The surface that this nanobody covers on bacterial small ribosomal subunit protein uS3 is a largely nonpolar stretch of strands and loops, bordered by helices bearing charged side chains.

Target sequence: MGQKVHPIGFRLGISAEHTSKWYAEGKEYPEFLLKDLMVKDFLKKKLSQASVSKITIERPTKAAEITIHTARPGIVIGKKGEDVEILRKKVASMMELNLNNVKINIEEIRKPEINAQLVAEGIASQLERRIMYRRAMKRAVQNSMRLGVLGIKVNIAGRLNGAEIARSEWYREGRVPLHTLKAKIDYGFAEAMTTYGIIGIKTWIYSGEAEDESTQDKGK

Starting nanobody: QWQLVESGGGLVQAGGSLRLSCTASGFILSNHMNAWYRQTAGNEREWVAMINRYGRTKYAKSVKGRFTISRDNAKNTVYLQMNSLKPEDTAVYYCATFSMSRGSDGFREYWGQGTPVTVSS

Co-folded model of the target and the binder:
Amino acid sequence: MGQKVHPIGFRLGISAEHTSKWYAEGKEYPEFLLKDLMVKDFLKKKLSQASVSKITIERPTKAAEITIHTARPGIVIGKKGEDVEILRKKVASMMELNLNNVKINIEEIRKPEINAQLVAEGIASQLERRIMYRRAMKRAVQNSMRLGVLGIKVNIAGRLNGAEIARSEWYREGRVPLHTLKAKIDYGFAEAMTTYGIIGIKTWIYSGEAEDESTQDKGK
Amino acid sequence: QWQLVESGGGLVQAGGSLRLSCTASGFILSNHMNAWYRQTAGNEREWVAMINRYGRTKYAKSVKGRFTISRDNAKNTVYLQMNSLKPEDTAVYYCATFSMSRGSDGFREYWGQGTPVTVSS
Repeated sequence: MGQKVHPIGFRLGISAEHTSKWYAEGKEYPEFLLKDLMVKDFLKKKLSQASVSKITIERPTKAAEITIHTARPGIVIGKKGEDVEILRKKVASMMELNLNNVKINIEEIRKPEINAQLVAEGIASQLERRIMYRRAMKRAVQNSMRLGVLGIKVNIAGRLNGAEIARSEWYREGRVPLHTLKAKIDYGFAEAMTTYGIIGIKTWIYSGEAEDESTQDKGK
Repeated sequence: QWQLVESGGGLVQAGGSLRLSCTASGFILSNHMNAWYRQTAGNEREWVAMINRYGRTKYAKSVKGRFTISRDNAKNTVYLQMNSLKPEDTAVYYCATFSMSRGSDGFREYWGQGTPVTVSS
């Protein structure tokens, strides 16, 4: 019953807060942005079994090109493409666009164990099935490290094991240079729906510095 | 000043229906996970149903197929439609909201005061 609100210093926006911030700064398309959010939420819910890490939407004039990044593209596409066609029809209706002007692209994630969003969602799924949270965290870290990431950090917060007071635990291996501008950190966030409430899972994966655009300027 | 206020409880005969409402003030319900719990005298509070920010729902086995959780974003209200009520559904029903910040380890939970439901045989 004790409700504690942890005082939080400056926050980097969570995905929902991030979206709200740039909606406020955009002056031309608030309704398109809201529809895009609704479409992303719909697709995320509908494709929960397909391991979708990211959905991007591009809007040429009177059209939309939606890219679904998934570890299981066959589930999204369906037999002979029938499932993706159903999604395209629904999305076109939600966006109020002509069906001929909506395109859905599927991009495969080949190594889901090093994708921070999918790792976070995998942990969330295990917690919803009542797997012990420490086991889920350690397995995820071990799997990512085995595939050669330079570092991974997992933070889990909420009423862990149904505790009355929410708490936070984290587990890290390797380097996760969160303050380095050149470091490409893959970040993921997922929520587990448990009978004791929500458990939040944050994952950071570091696979190396940004790709070098020129190996060595040699010449002129 | 985040608040949850339940309503809709009362006395109903077995086989009947009730709809519980939970209205939030001070925050937007659909940004968080919302849930219903219930408690009988002398027993621990038990989970009944939940709905997350994306609209995904889960139900306890004892109520699945009979109860439906839903949310009206315009009214900032979450509902529990209870059909085919049984005497064992008699309890005080509580609305809860659970919130987690993505950018930090902030965690909040909010509870209403409860609304009693009595199912007579």

Residues are numbered sequentially along each chain, without an antibody scheme. Each step compares a variant with the running best, and all structures and changes in binding come from prediction, not measurement.

## Step 1: Position 108

Changing arginine 108 to tyrosine in the binder's CDR3 loop is computed to be favorable. The arginine only grazes target Lys4, whereas the tyrosine rests against Leu12 and Ser15 as the binder shifts. A neutral ring probably suits this patch better than a positive charge near a lysine. Tyr108 is carried forward.

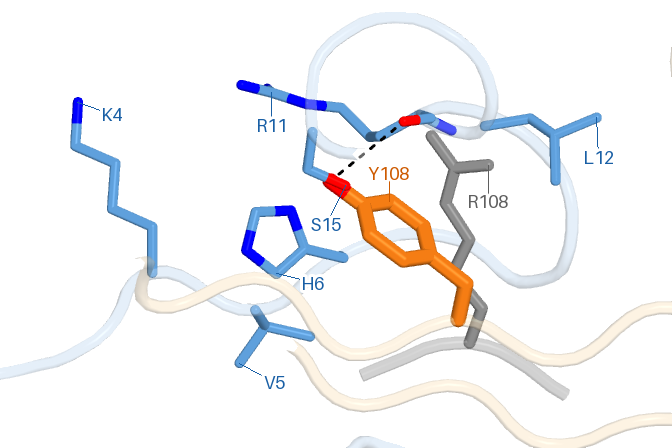
Arginine 108 (gray) to tyrosine (orange), with target residues including Lys4, Leu12 and Ser15 in blue. The close-ups each come from a single predicted structure, whose polar contacts are dashed; the discussion ignores those that don't recur across predictions.

## Step 2: Position 103

With glycine 103 to tyrosine in CDR3, predicted affinity rises. The glycine has no steady partner, but the tyrosine lies against target His6, Ile8 and Tyr187 and makes a backbone hydrogen bond to His6. The added packing appears to outweigh a lost contact between binder Phe107 and target Gly158. Tyr103 is kept.

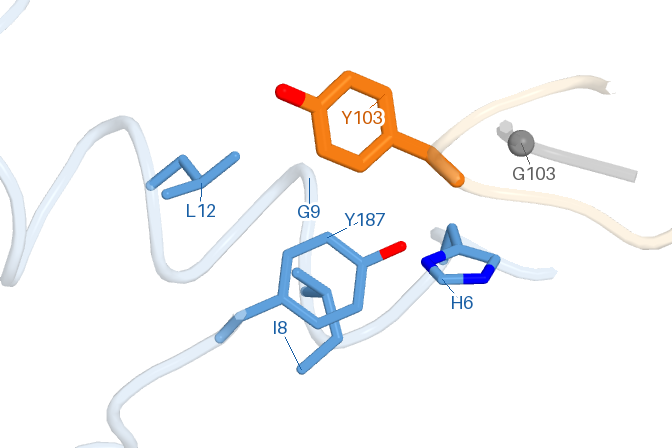
Glycine 103 to tyrosine, near target His6, Ile8 and Tyr187.

## Step 3: Position 102

Changing arginine 102 to leucine in CDR3 is predicted to be severely damaging. Both residues touch target Phe189, but the backbone hydrogen bond moves from target Tyr187 to Lys202, and binder Tyr103 also leaves Tyr187. The loop seems to settle less favorably, and Arg102 stays.

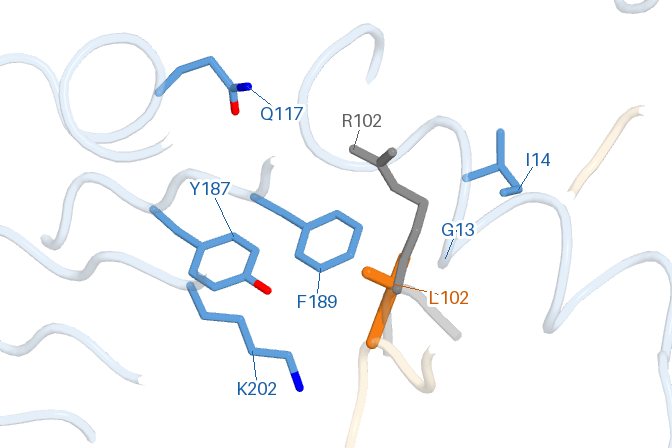
Arginine 102 to leucine, near target Tyr187, Phe189 and Lys202.

## Step 4: Positions 55, 99 and 107

This step combines glycine 55 to aspartate in CDR2 with serine 99 to lysine and phenylalanine 107 to methionine in CDR3. The variant ranks higher and becomes the running best.

Asp55 forms a salt bridge with target Lys45, which the glycine scarcely reaches. Lys99, like the serine, only brushes the target, while Met107 meets target Ala166 instead of Ile198. Elsewhere, binder Arg53 switches its salt bridge from target Glu191 to Asp41, binder Met100 gains a backbone hydrogen bond to Glu191, and binder Tyr37 packs against target Thr195. The new charge pair plausibly helps, but no single replacement can take the credit.

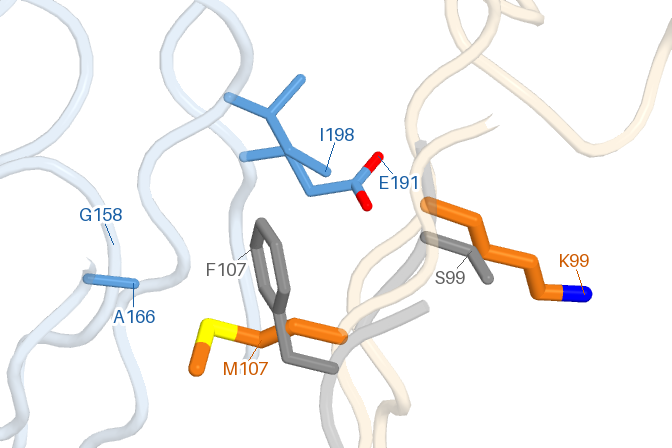
Phenylalanine 107 to methionine and serine 99 to lysine, near target Ala166, Glu191 and Ile198.

## Step 5: Position 50

On changing framework methionine 50 to phenylalanine, computed binding goes down sharply. Methionine touches target Met193 and Thr194, but the ring keeps only Met193, and binder Tyr37 loses its packing against target Thr195. A flexible chain probably follows this surface better than a rigid ring, and Met50 is retained.

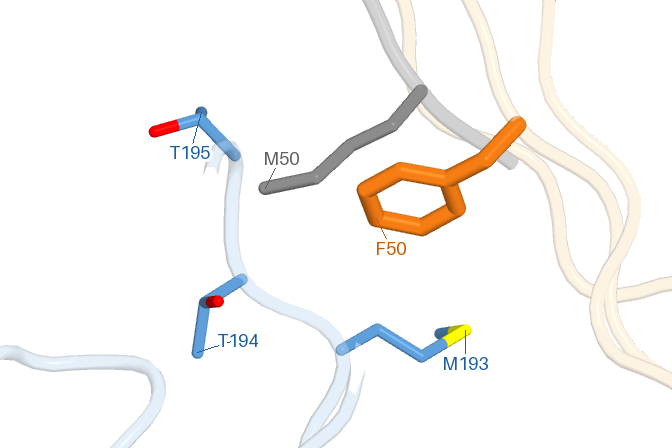
Methionine 50 to phenylalanine, near target Met193, Thr194 and Thr195.

## Step 6: Position 100

The CDR3 replacement of methionine 100 to tryptophan ranks far lower and is dropped. Methionine nestles among target Phe189, Glu191, Ile198, Ile199 and Gly200. The variant cannot be placed reliably on the target, so crowding by the large indole is only an inference.

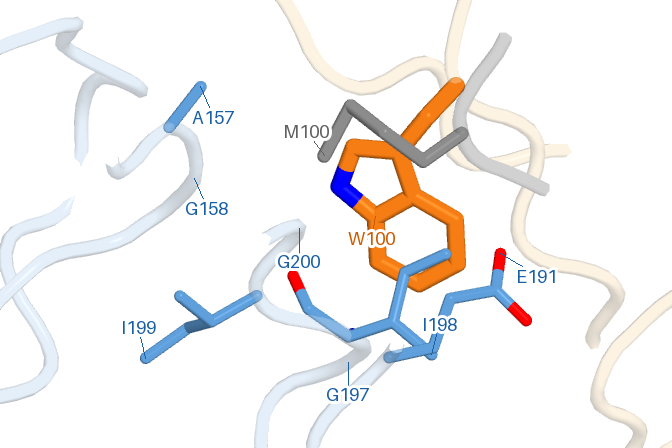
Methionine 100 to tryptophan, overlaid on the earlier pose near target Glu191, Ile198 and Gly200.

## Step 7: Position 103

Changing tyrosine 103 to phenylalanine in CDR3 is predicted to be tolerated, with little change in rank. In the running best, the tyrosine now touches target Ile14 and Tyr187, and phenylalanine keeps only the latter. The hydroxyl seems to add little, though Tyr103 stays.

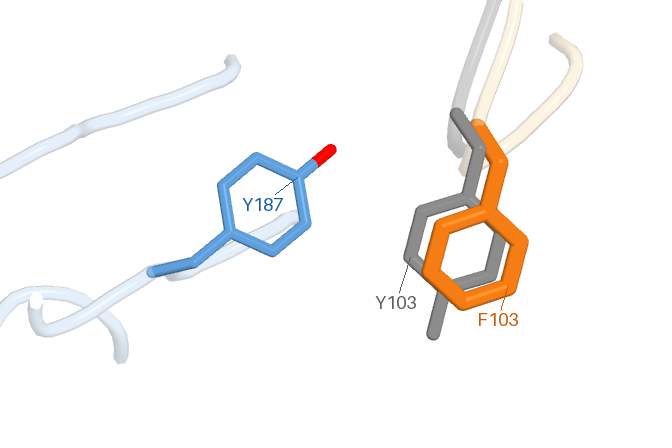
Tyrosine 103 to phenylalanine beside target Tyr187, with the earlier binder overlaid on the new pose.

## Step 8: Position 102

With arginine 102 to glutamine in CDR3, predicted affinity holds about level. Glutamine preserves both the backbone hydrogen bond to target Tyr187 and the contact with Phe189, suggesting that the positive charge is dispensable. The running best is unchanged.

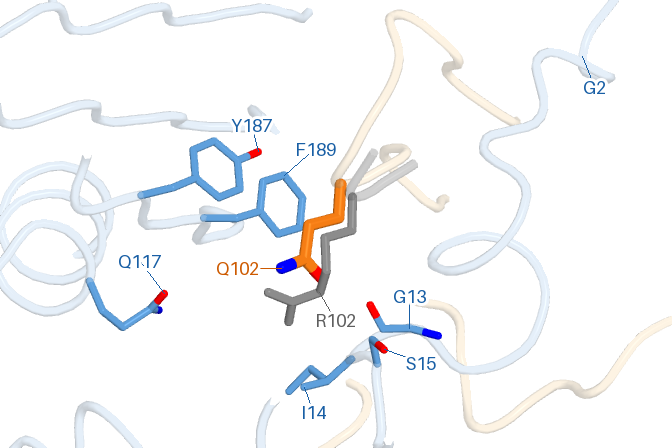
Arginine 102 to glutamine, near target Ser15, Tyr187 and Phe189.

## Step 9: Position 56

In CDR2, arginine 56 to histidine is computed to be unfavorable. Arginine pairs with target Glu128 and lies along Met193, whereas histidine merely skims Lys45, Ser48 and Met193. Shorter and mostly uncharged, it probably cannot sustain the salt bridge, and it is not kept.

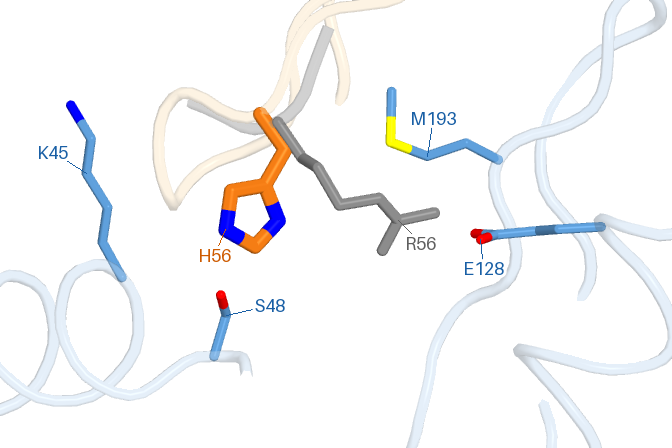
Arginine 56 to histidine, near target Lys45, Glu128 and Met193.

## Step 10: Positions 98, 102 and 105

CDR3 receives phenylalanine 98 to tryptophan, arginine 102 to glutamate and aspartate 105 to tryptophan together. Predicted affinity falls, and none is carried forward.

Trp98 retains the contacts with target Gly197 and Ile198. Trp105 spreads over strand residues including target Asn155, Phe189 and Lys202, where aspartate hardly engages. However, Glu102 trades the backbone bond to target Tyr187 for one to Lys202, and binder Ser104 loses its own bond to Lys202. The broader contact may come at the expense of the loop's seating, although the individual effects cannot be separated.

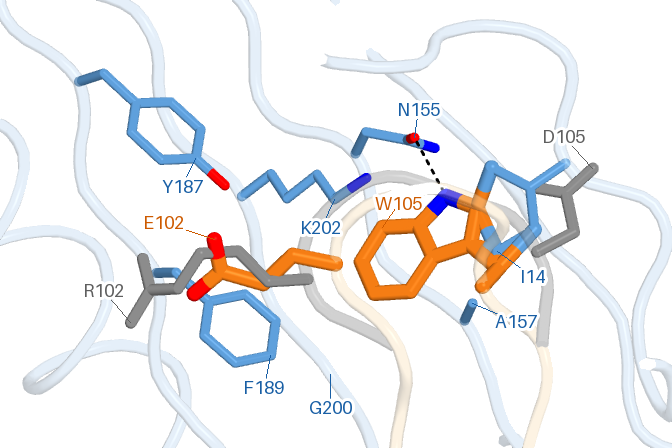
Aspartate 105 to tryptophan and arginine 102 to glutamate near target Asn155, Tyr187 and Lys202, with the earlier binder overlaid on the new pose.

## Step 11: Position 100

Changing methionine 100 to phenylalanine in CDR3 is computed to be strongly unfavorable. The ring reaches target Ala157 and keeps Phe189, Ile198 and Gly200, but loses Ile199 and Glu191, including the backbone bond. Salt bridges from binder Asp55 and Lys58 also break. As with tryptophan, aromatic bulk appears to fit poorly, and Met100 remains.

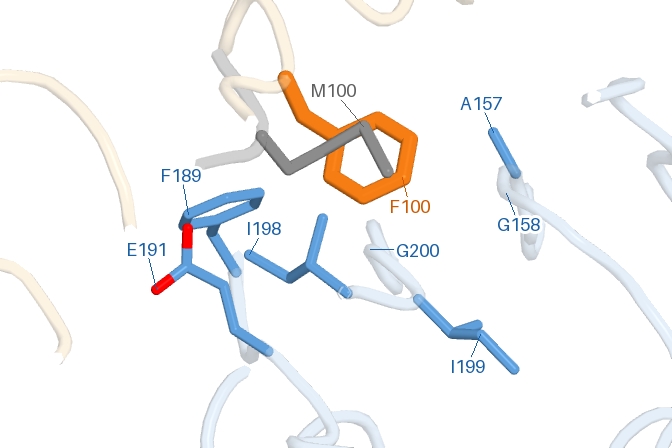
Methionine 100 to phenylalanine, near target Ala157, Phe189 and Glu191.

## Step 12: Position 104

With serine 104 to proline in CDR3, computed binding goes down. Serine makes a backbone hydrogen bond to target Lys202, while proline finds no lasting contact. Binder Met100 and Arg102 lose their backbone bonds to the target too, so the constrained ring may distort the loop. Ser104 stays.

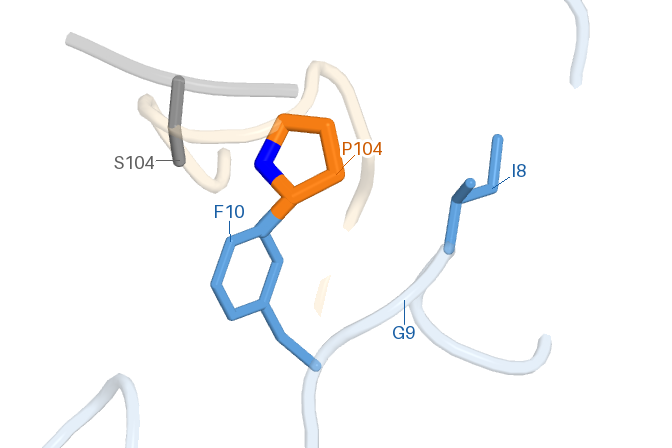
Serine 104 to proline near target Ile8, Gly9 and Phe10, with the earlier binder overlaid on the new pose.

## Step 13: Position 52

Changing asparagine 52 to leucine in CDR2 makes predicted affinity fall steeply. Asparagine sits against target Met193, and the variant yields no dependable bound arrangement. The contacts do not explain why a nonpolar residue fares so badly beside a methionine. Asn52 is retained.

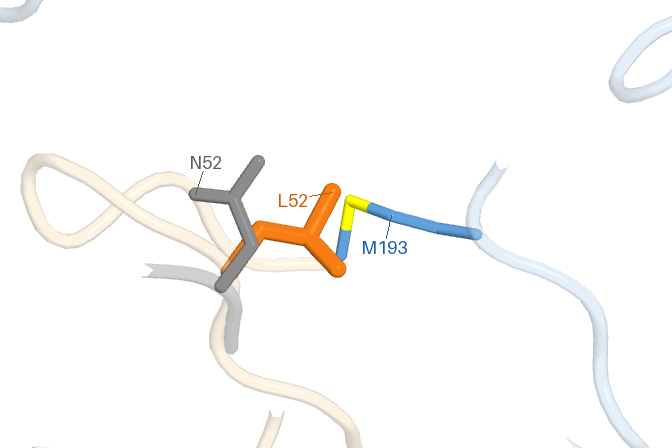
Asparagine 52 to leucine, overlaid on the earlier pose beside target Met193.

## Step 14: Position 98

In CDR3, phenylalanine 98 to leucine ranks far lower and is set aside. The ring covers target Gly197 and Ile198, whereas with leucine the binder's placement is uncertain. A flat aromatic face may suit the exposed backbone at a glycine better than a branched chain does.

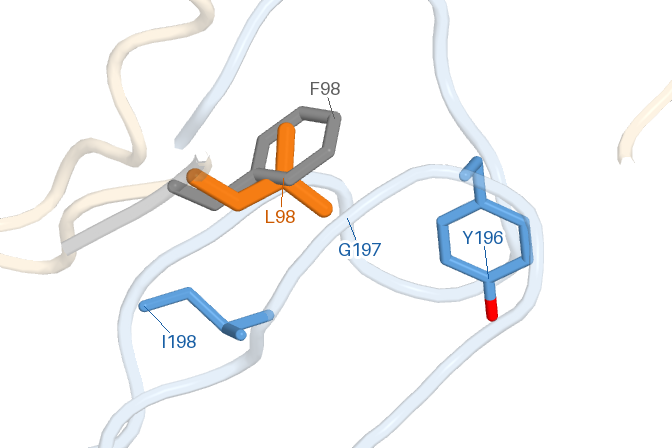
Phenylalanine 98 to leucine, overlaid on the earlier pose near target Tyr196, Gly197 and Ile198.

## Step 15: Position 54

Changing tyrosine 54 to lysine in CDR2 is predicted to be damaging. Tyrosine lies across Asp41, Lys44 and Lys45 of a target helix, but lysine makes only glancing contact with Lys45. Lost packing and repulsion between like charges are both plausible causes. Tyr54 stays.

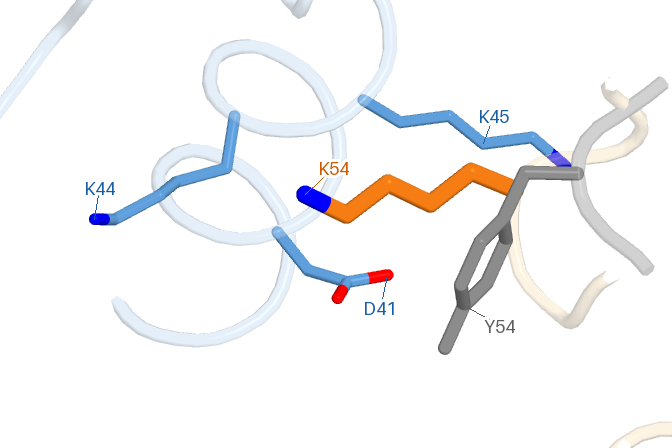
Tyrosine 54 to lysine, near target Asp41, Lys44 and Lys45.

## Step 16: Position 102

The CDR3 change of arginine 102 to proline leaves computed binding about the same. The pose, the backbone bond to target Tyr187 and the contact with Phe189 all persist, suggesting that the loop already has a shape proline can adopt. The running best keeps arginine.

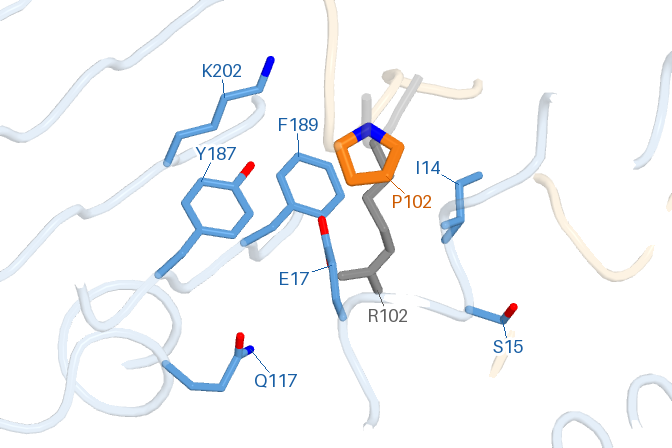
Arginine 102 to proline, near target Tyr187, Phe189 and Lys202.

## Step 17: Position 102

With arginine 102 to tryptophan in CDR3, the design ranks lower and is not kept. Tryptophan gives up target Tyr187 and Phe189 and only grazes Val5 and Lys202. Like leucine, it loses the Tyr187 backbone bond that glutamine and proline preserve, which may account for the decline.

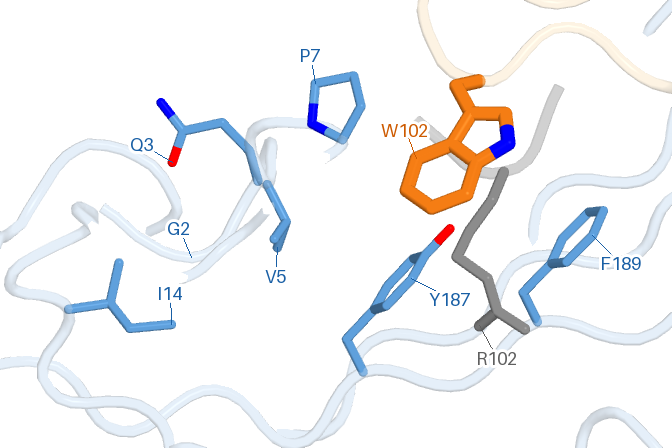
Arginine 102 to tryptophan, near target Val5, Tyr187 and Phe189.

## The best design and what the target favors

The best of the series is the step 4 variant, which ranks far higher than the start and differs from it by Asp55, Lys99, Tyr103, Met107 and Tyr108. Its interface is predicted with confidence.

Final nanobody: QWQLVESGGGLVQAGGSLRLSCTASGFILSNHMNAWYRQTAGNEREWVAMINRYDRTKYAKSVKGRFTISRDNAKNTVYLQMNSLKPEDTAVYYCATFKMSRYSDGMYEYWGQGTPVTVSS

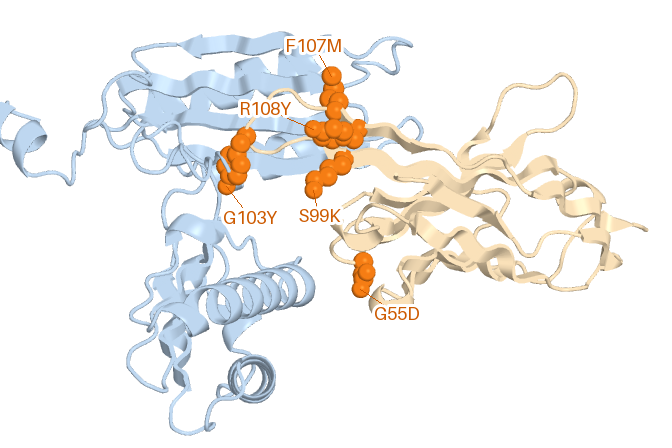
The final complex, with the target pale blue, the binder pale orange and side chains that differ from the start as orange spheres.

Over the target surface from Phe189 to Gly200, the predictions favor flexible methionines at binder positions 50 and 100, phenylalanine at 98 and asparagine at 52. Toward the helices, they favor Tyr54 for packing and Arg56 opposite target Glu128. Binder Asp55 complements target Lys45, though it is tested only in combination.

In CDR3, the predictions also favor aromatic rings at 103 and 108, and a loop that keeps its backbone bonds to target Tyr187 and Lys202. Serine suits binder position 104, while 102 accepts arginine, glutamine or proline. They argue against aromatic bulk at 50 or 100, leucine at 52, 98 or 102, tryptophan at 102, lysine at 54, histidine at 56 and proline at 104.